Designing a minibinder against an XRE family transcriptional regulator

The target is an XRE family transcriptional regulator from Ruminococcus.

Target sequence: MYRNLEAELSRYGIARKDIAAVLGLNVNTVSEKLSNPDRLKLKEAQTIRRTFFPKLTMEYLFDDGELSGKYQREA

Starting binder sequence: SPSEAELRRRKAAAVESLREKLAGIDPDEATQRQIRDLIYEILHRHGVLENVNVDRMLDAVERYLLLPGQPESERLQILVDAMR

Structure prediction before any mutation:
């Protein structure tokens, strides 16, 4: 789950349908990709960032909580 | 802590490791998690994770994968520049 992305989408009123339109996908496919980090392509993630959140980072938006324990990196 | 010269050598080695791994990746199927994890793994392995901006590297890898018509030296320079 991309908790920071979900928070930003909620903050700015951006719906799955808005993402679907930008990516050229149906809404159900977008919902699946946002629920499963192994299904969101690099191109798709960057398009979301560039379109809706150009001043935010990929690391922030697509933090899924898996890396912080593995590499123990401090933000 | 590593000298500036050693850090440059480590970064160069990291770029070569990354390029080798990227050659095996389908640019049309690569996921953001796959690429992020690869970048972290490479930077950690070469001891430069604390010295490289991962977001800059994510952008650079995307450009590297999406510019297949450019000479390899130019594509490689994209990774080199981001590693600085």
């Amino acid at each position: 789950m991309y908790r920071n992305l979900e928070a930003e989408l909620s903050r700015y009123g951006i719906a799955r349908k808005d993402i679907a339109a930008v990516l050229g996908l149906n809404v159900n496919t977008v919902s699946e990709k946002l629920s499963n980090p192994d299904r969101l392509k690099l191109k798709e993630a960057q398009t979301i960032r560039r379109t809706f959140f150009p001043k935010l980072t990929m690391e922030y938006l697509f933090d899924d909580g898996e890396l912080s324990g593995k590499y123990q990196r401090e933000a | 802590s590593p000298s500036e010269a050693e850090l440059r050598r480590r970064k160069a080695a990291a770029v070569e490791s990354l390029r080798e791994k990227l050659a095996g990746i389908d640019p049309d199927e690569a996921t953001q998690r796959q690429i992020r994890d690869l970048i972290y793994e490479i930077l950690h392995r070469h001891g430069v994770l604390e010295n490289v901006n991962v977001d800059r590297m994510l952008d650079a890898v995307e450009r590297y994968l999406l510019l297949p018509g450019q000479p390899e030296s130019e594509r490689l320079q994209i990774l080199v520049d981001a590693m600085r």

All structures and outcomes here are computed predictions rather than measurements.

Problem: Choose one label for the binder mutations Thr31Phe + Arg36Met + Glu41Tyr: beneficial, detrimental, or neutral.

Solution: Strongly detrimental, by prediction. Binder Arg36 forms a salt bridge with target Asp64 and a hydrogen bond to the backbone of target Phe62, and methionine replaces neither. The binder shifts pose, with its residue 31 moving from target Leu40 to Leu42, Gln46 and Met58, while its Tyr41 finds no lasting partner. The starting binder remains the parent sequence, on which each design is built until one improves on it.

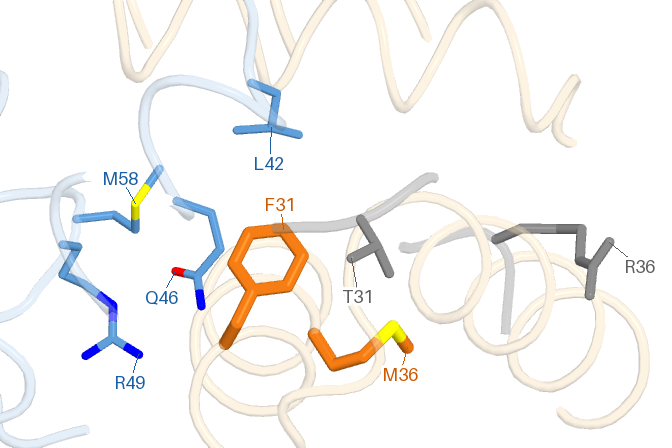
Thr31Phe and Arg36Met near target Leu42, Gln46 and Met58, with the old binder overlaid on the new pose, old side chains in gray, new ones in orange and target residues in blue. Throughout, dashed lines are the polar contacts of just the one model drawn; a bond that most other predictions lack is treated as absent in the text.

Problem: Is Glu29Gln + Gln32Asp + Glu62Pro a good idea or a bad idea for binding?

Solution: A bad idea; predicted binding drops sharply. The shorter binder Asp32 loses glutamine's contacts with target Tyr2 and Leu42, and the other mutations remove salt bridges to target Lys41 and Arg50. A charge among hydrophobic residues and a proline within a helix are both plausible costs.

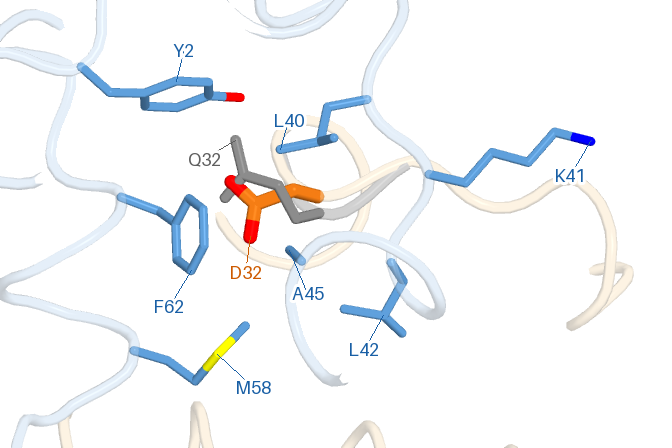
Gln32Asp among target Tyr2, Leu40, Leu42 and Ala45.

Problem: Estimate whether Arg36Lys + Glu62Arg improves, impairs, or maintains predicted binding.

Solution: It is predicted to impair binding. Binder Lys36 keeps the salt bridge to target Asp64 but loses contact with target Phe62 and Leu67. Reversing the charge at binder position 62 removes the bonds to target Gln46 and Arg50, a positive neighborhood that probably suits arginine poorly.

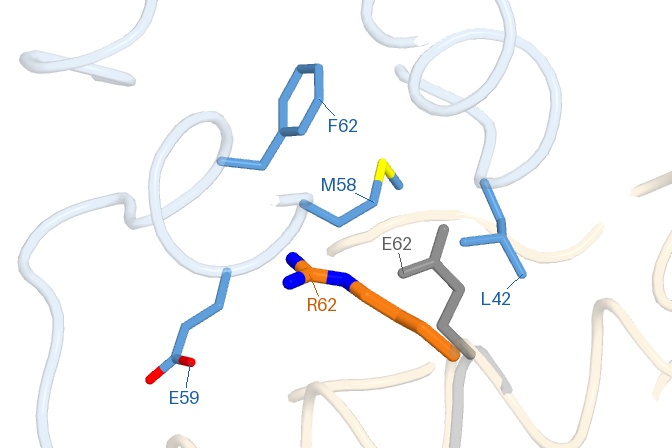
Glu62Arg near target Leu42 and Met58, with the old binder overlaid on the new pose.

Problem: Is binding better after Glu41Phe + Asp55Ser + Glu62Asp, or not?

Solution: No, it is predicted to be worse. Binder Asp55 originally hydrogen-bonds to the backbone of target Met58 and Glu59. In the altered pose, binder Ser55 meets target Tyr2 and Asp64, binder Asp62 meets target Ser68 and Tyr71, and binder Phe41 has no stable contact. Losing that backbone anchor may let the binder settle elsewhere.

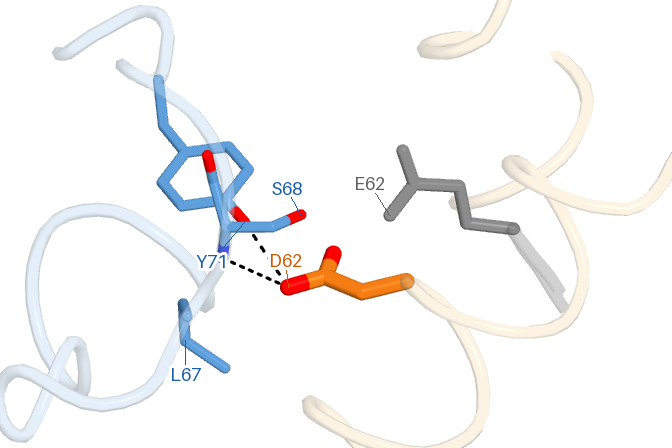
Glu62Asp near target Leu67, Ser68 and Tyr71, with the old binder overlaid on the new pose.

Problem: Is Glu29Ser + Tyr40Phe + Glu62Leu beneficial, detrimental, or neutral?

Solution: The prediction is strongly detrimental. Binder Phe40 and Leu62 retain much of the old packing, but polar links disappear at all three sites: from Glu29 to target Lys41, from Tyr40 to target Glu59, and from Glu62 to target Gln46 and Arg50. Their combined loss may matter more than any one.

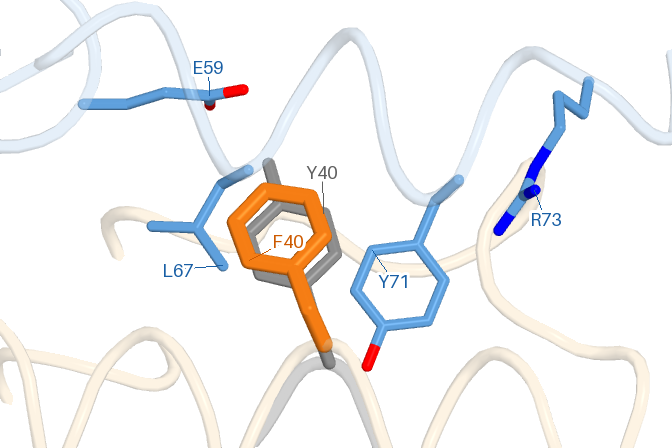
Tyr40Phe beside target Glu59, Leu67, Tyr71 and Arg73.

Problem: Arg36Lys + Asp59Pro + Glu62Tyr: good idea or bad idea?

Solution: A bad idea, with a large fall in computed binding. Binder Lys36 lacks the salt bridge to target Asp64 here, and both binder acids that paired with target Arg50 are gone. Binder Pro59 may also distort the third helix, since proline cannot donate a backbone hydrogen bond.

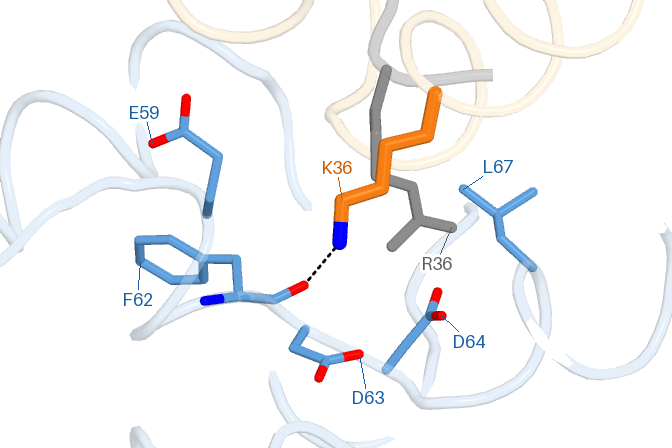
Arg36Lys near target Phe62, Asp64 and Leu67.

Problem: Does Glu41Gln + Glu62Lys + Leu66Phe improve, impair, or maintain modelled binding?

Solution: It is expected to impair binding severely. No reliable pose emerges, so new contacts cannot explain the result. In the parent sequence, Glu41 only grazes the target and Leu66 has no lasting contact, which casts suspicion on placing a lysine near target Arg50.

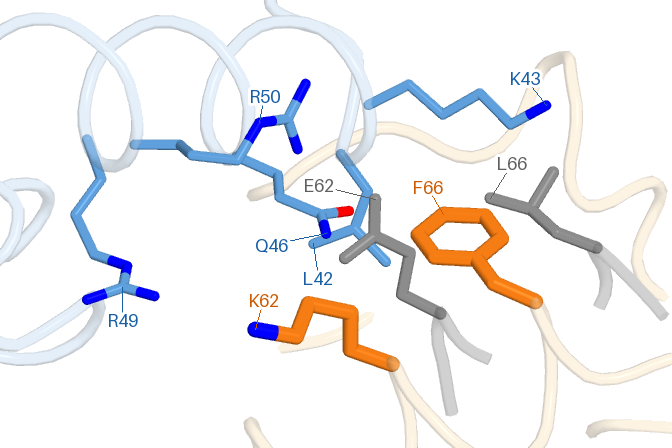
Glu62Lys and Leu66Phe with target Lys43, Gln46, Arg49 and Arg50.

Problem: Is binding better after Pro27Gln + Tyr40Ile + Asp55Glu?

Solution: No, it is expected to be far worse, and the binder's placement is uncertain. Binder Tyr40 normally lies against target Leu67, Tyr71 and Arg73, a surface that branched isoleucine might fit poorly. Without a trustworthy structure, this is only a guess.

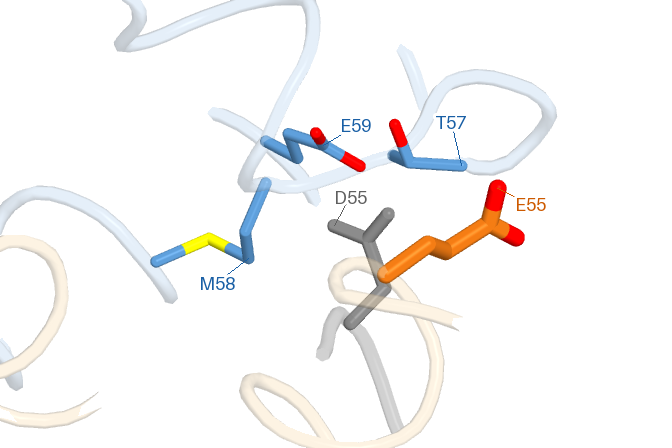
Asp55Glu with target Thr57, Met58 and Glu59.

Problem: Choose a label for Ala30Gly + Arg36Pro + Tyr40Arg: beneficial, detrimental, or neutral.

Solution: Highly detrimental in the prediction, which yields no dependable pose. Proline removes the binder arginine that pairs with target Asp64 and probably disrupts the second helix. Glycine may also loosen the binder loop that bonds to the backbone of target Leu42.

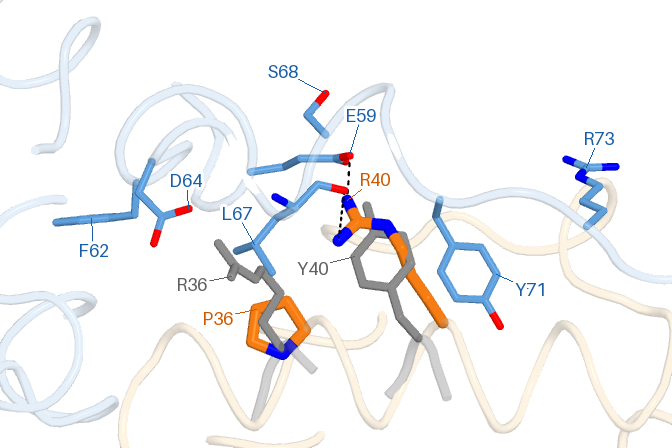
Tyr40Arg and Arg36Pro with target Glu59, Asp64, Leu67 and Tyr71.

Problem: Is Gln32Arg + Arg33Glu + Glu62Arg a good idea or a bad one?

Solution: A bad one; modelled binding falls steeply, and the complex has no convincing arrangement. In the parent sequence, Arg33 pairs with target Asp38 and Asp64, and Glu62 with target Arg50. Reversing both charges probably turns attraction into repulsion, while binder Arg32 brings charge to a largely hydrophobic site.

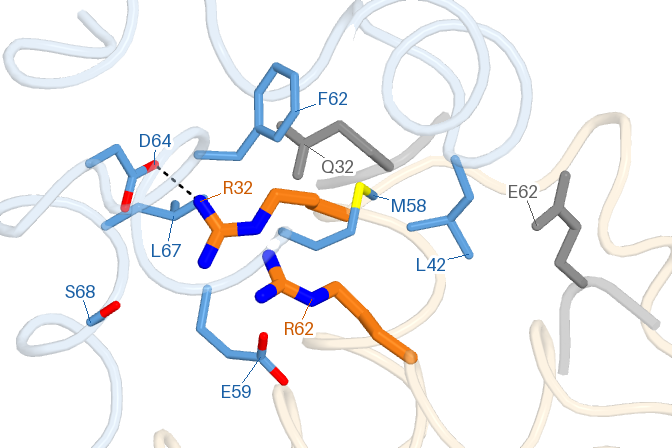
Gln32Arg and Glu62Arg with target Leu42, Met58, Phe62 and Asp64.

Problem: Estimate whether Gln32Phe + His44Phe improves, impairs, or maintains predicted binding.

Solution: It is predicted to improve binding. Binder Phe32 gives up the hydrogen bond to target Tyr2 but keeps its backbone bond to target Leu40, and its ring reaches target Met58 and Phe62 as well as Leu42 and Ala45. Binder Phe44 rests on target Tyr71, as histidine did. Filling the hydrophobic patch is the more evident explanation, though neither mutation is tested alone. Both enter the parent sequence.

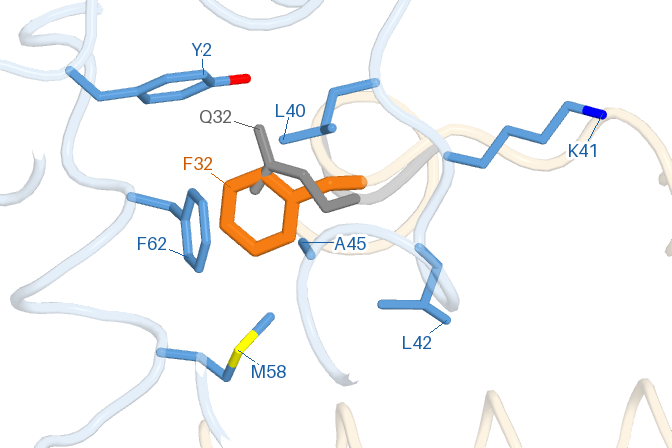
Gln32Phe among target Leu42, Ala45, Met58 and Phe62.

Problem: Is binding better after Asp37Asn + Glu41Asp + Asp55Glu, or not?

Solution: Not better; it is predicted to be about unchanged. Binder Glu55 preserves the bonds to the backbone of target Met58 and Glu59, and binder Asp41 stays peripheral. Target Glu66 gains a hydrogen bond from binder Asn37 and a salt bridge from binder Arg36, and the contacts do not reveal why no benefit follows. The parent sequence stays.

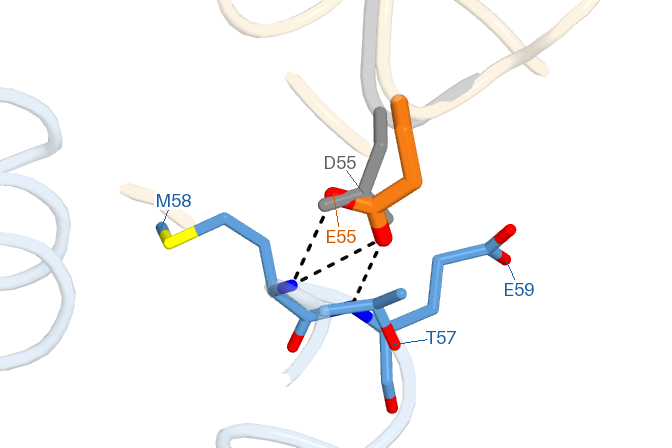
Asp55Glu beside target Thr57, Met58 and Glu59.

Problem: Is Ala30Gly + Glu41His + Asp55Tyr beneficial, detrimental, or neutral?

Solution: It is computed to be strongly detrimental. Binder Gly30 keeps its backbone bond to target Leu42, and binder position 41 has little contact to lose. Binder Tyr55, however, lies against target Glu59 and Leu67 without bonding to the backbone of target Met58 and Glu59. This suggests that the site favors a carboxylate over a bulky ring.

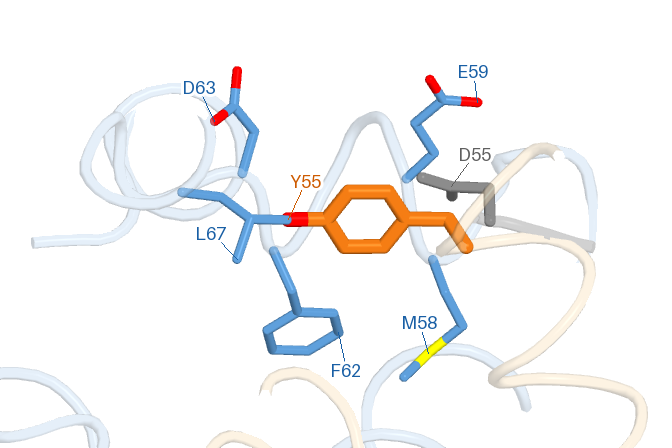
Asp55Tyr near target Met58, Glu59 and Leu67, with the old binder overlaid on the new pose.

Problem: Asp37Asn + Tyr40Asn + Leu66Gln: good idea or bad idea for binding?

Solution: A good idea; predicted affinity rises. Binder Asn37 hydrogen-bonds to target Glu66, which also engages binder Arg33 and Arg36. Binder Asn40 still touches target Leu67 and Tyr71 but loses the bond to target Glu59, so that bond appears dispensable. Binder Gln66 has no regular partner. Since Asp37Asn also appeared in a neutral design, its companions seem to matter. All three mutations join the parent sequence.

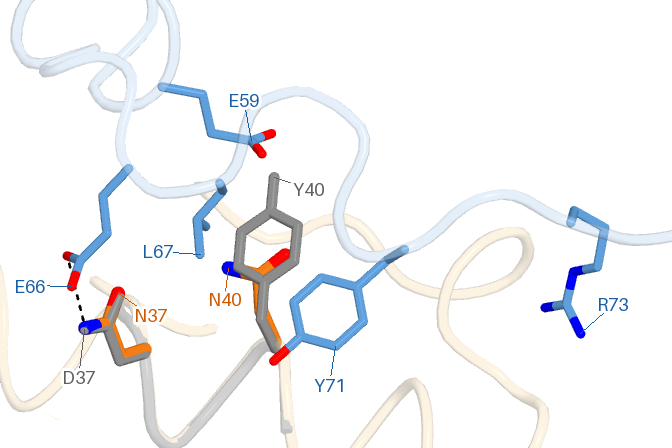
Tyr40Asn and Asp37Asn near target Glu59, Glu66, Leu67 and Tyr71.

Problem: Does Asp55Glu + Asp59Leu + Pro68Gly improve, impair, or maintain modelled binding?

Solution: It is expected to improve binding. Binder Leu59 trades polar links with target Gln46 and Arg50 for packing against target Met58. Binder Glu55 keeps the existing hydrogen bonds and adds one from its own backbone to target Glu59, while binder Gly68 makes no lasting contact. Binder Glu62 also loses its bridge to target Arg50, so a better fit around target Met58 may outweigh these charge pairs. This design becomes the parent sequence.

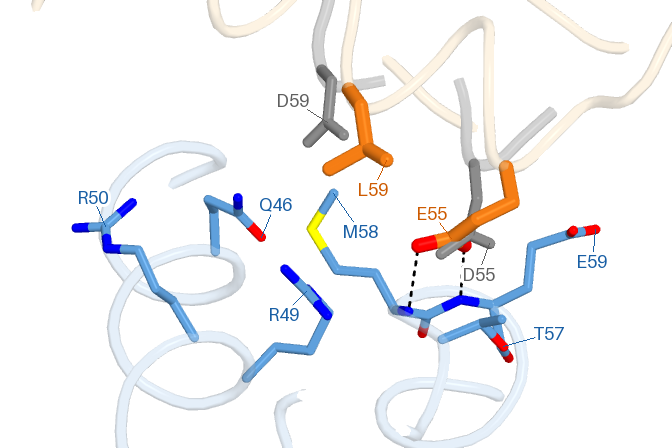
Asp55Glu and Asp59Leu near target Gln46, Arg50, Met58 and Glu59.

Problem: Is binding better after Glu29Asp + Ile35Val + Glu62Tyr?

Solution: No, computed binding is about the same. Binder Asp29 loses the salt bridge to target Lys41, binder Val35 still meets target Leu42, and binder Tyr62 lies along target Leu42, Lys43 and Gln46. Replacing binder Glu62 may be tolerable now because it no longer pairs with target Arg50. The mutations are not kept.

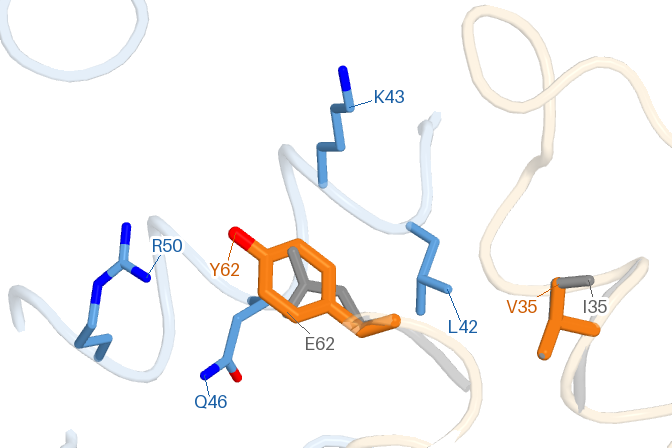
Glu62Tyr and Ile35Val beside target Leu42, Lys43, Gln46 and Arg50.

Problem: Choose one label for Glu29Gln + Glu50Asp + Val54Lys: beneficial, detrimental, or neutral.

Solution: Neutral, by prediction. Binder Gln29 gives up the bridge to target Lys41, while binder Asp50 escapes the like charge of target Glu74 and touches target Arg73. Binder Lys54 only brushes target Glu59, despite their opposite charges. Small gains and losses may cancel, and the parent sequence is unchanged.

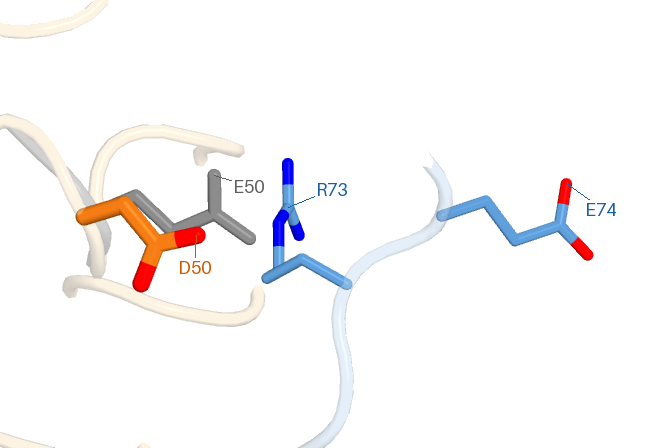
Glu50Asp near target Arg73 and Glu74.

Problem: Is Asn37Asp + Leu59Phe a good idea or a bad idea?

Solution: A bad idea; expected binding drops. Target Glu66 loses its contacts with binder positions 33, 36 and 37, plausibly because the restored aspartate repels it. Binder Phe59 turns to target Gln46 and Arg49, and target Met58 loses packing from both binder positions 58 and 59. Either mutation could be responsible.

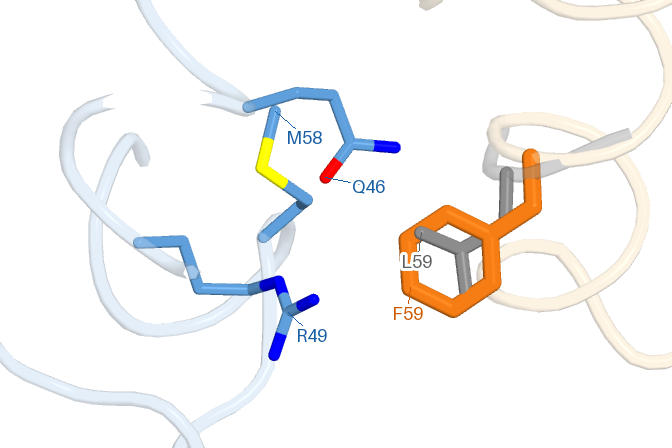
Leu59Phe near target Gln46, Arg49 and Met58.

The best design overall carries Gln32Phe + Asp37Asn + Tyr40Asn + His44Phe + Asp55Glu + Asp59Leu + Leu66Gln + Pro68Gly. It is predicted to bind far better than the starting binder, with a confidently modelled interface.

Final binder sequence: SPSEAELRRRKAAAVESLREKLAGIDPDEATFRQIRNLINEILFRHGVLENVNVERMLLAVERYLQLGGQPESERLQILVDAMR

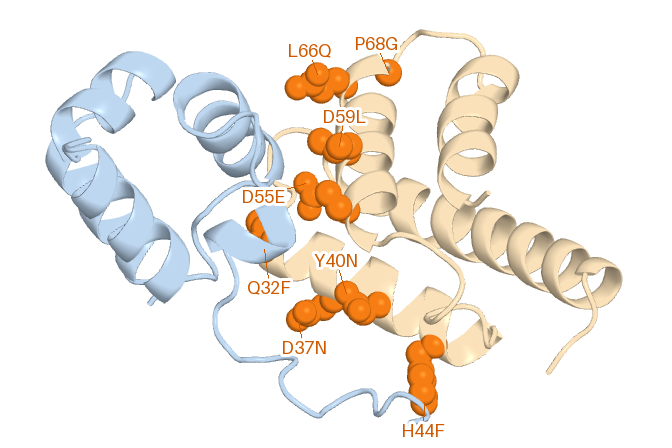
The whole final complex, with the target in pale blue, the binder in pale orange and side chains that differ from the start as orange spheres.

The predictions favor a binder that covers the target's hydrophobic patch of Leu42, Ala45, Met58 and Phe62. The binder does this with an aromatic ring at position 32 and aliphatic side chains at 35, 58 and 59, while its backbone at 30 and 32 bonds to that of target Leu42 and Leu40. Farther along, binder Asn40 and Phe44 rest against target Tyr71.

Around this core, they favor binder arginines at 33 and 36 facing target Asp38, Asp64 and Glu66, a neutral hydrogen-bonding residue at binder position 37, and an acid at binder position 55 to hold the backbone of target Met58 and Glu59. Binder positions 29, 50 and 54 appear more forgiving, and 62 accepts tyrosine in the improved background.

They argue against prolines in the binder's contacting helices, a charge at its position 32, replacing its arginines at 33 and 36, removing the acid at 55, and a positive charge at 62. Because every design changes several residues, these preferences are inferred from combinations rather than established for single mutations.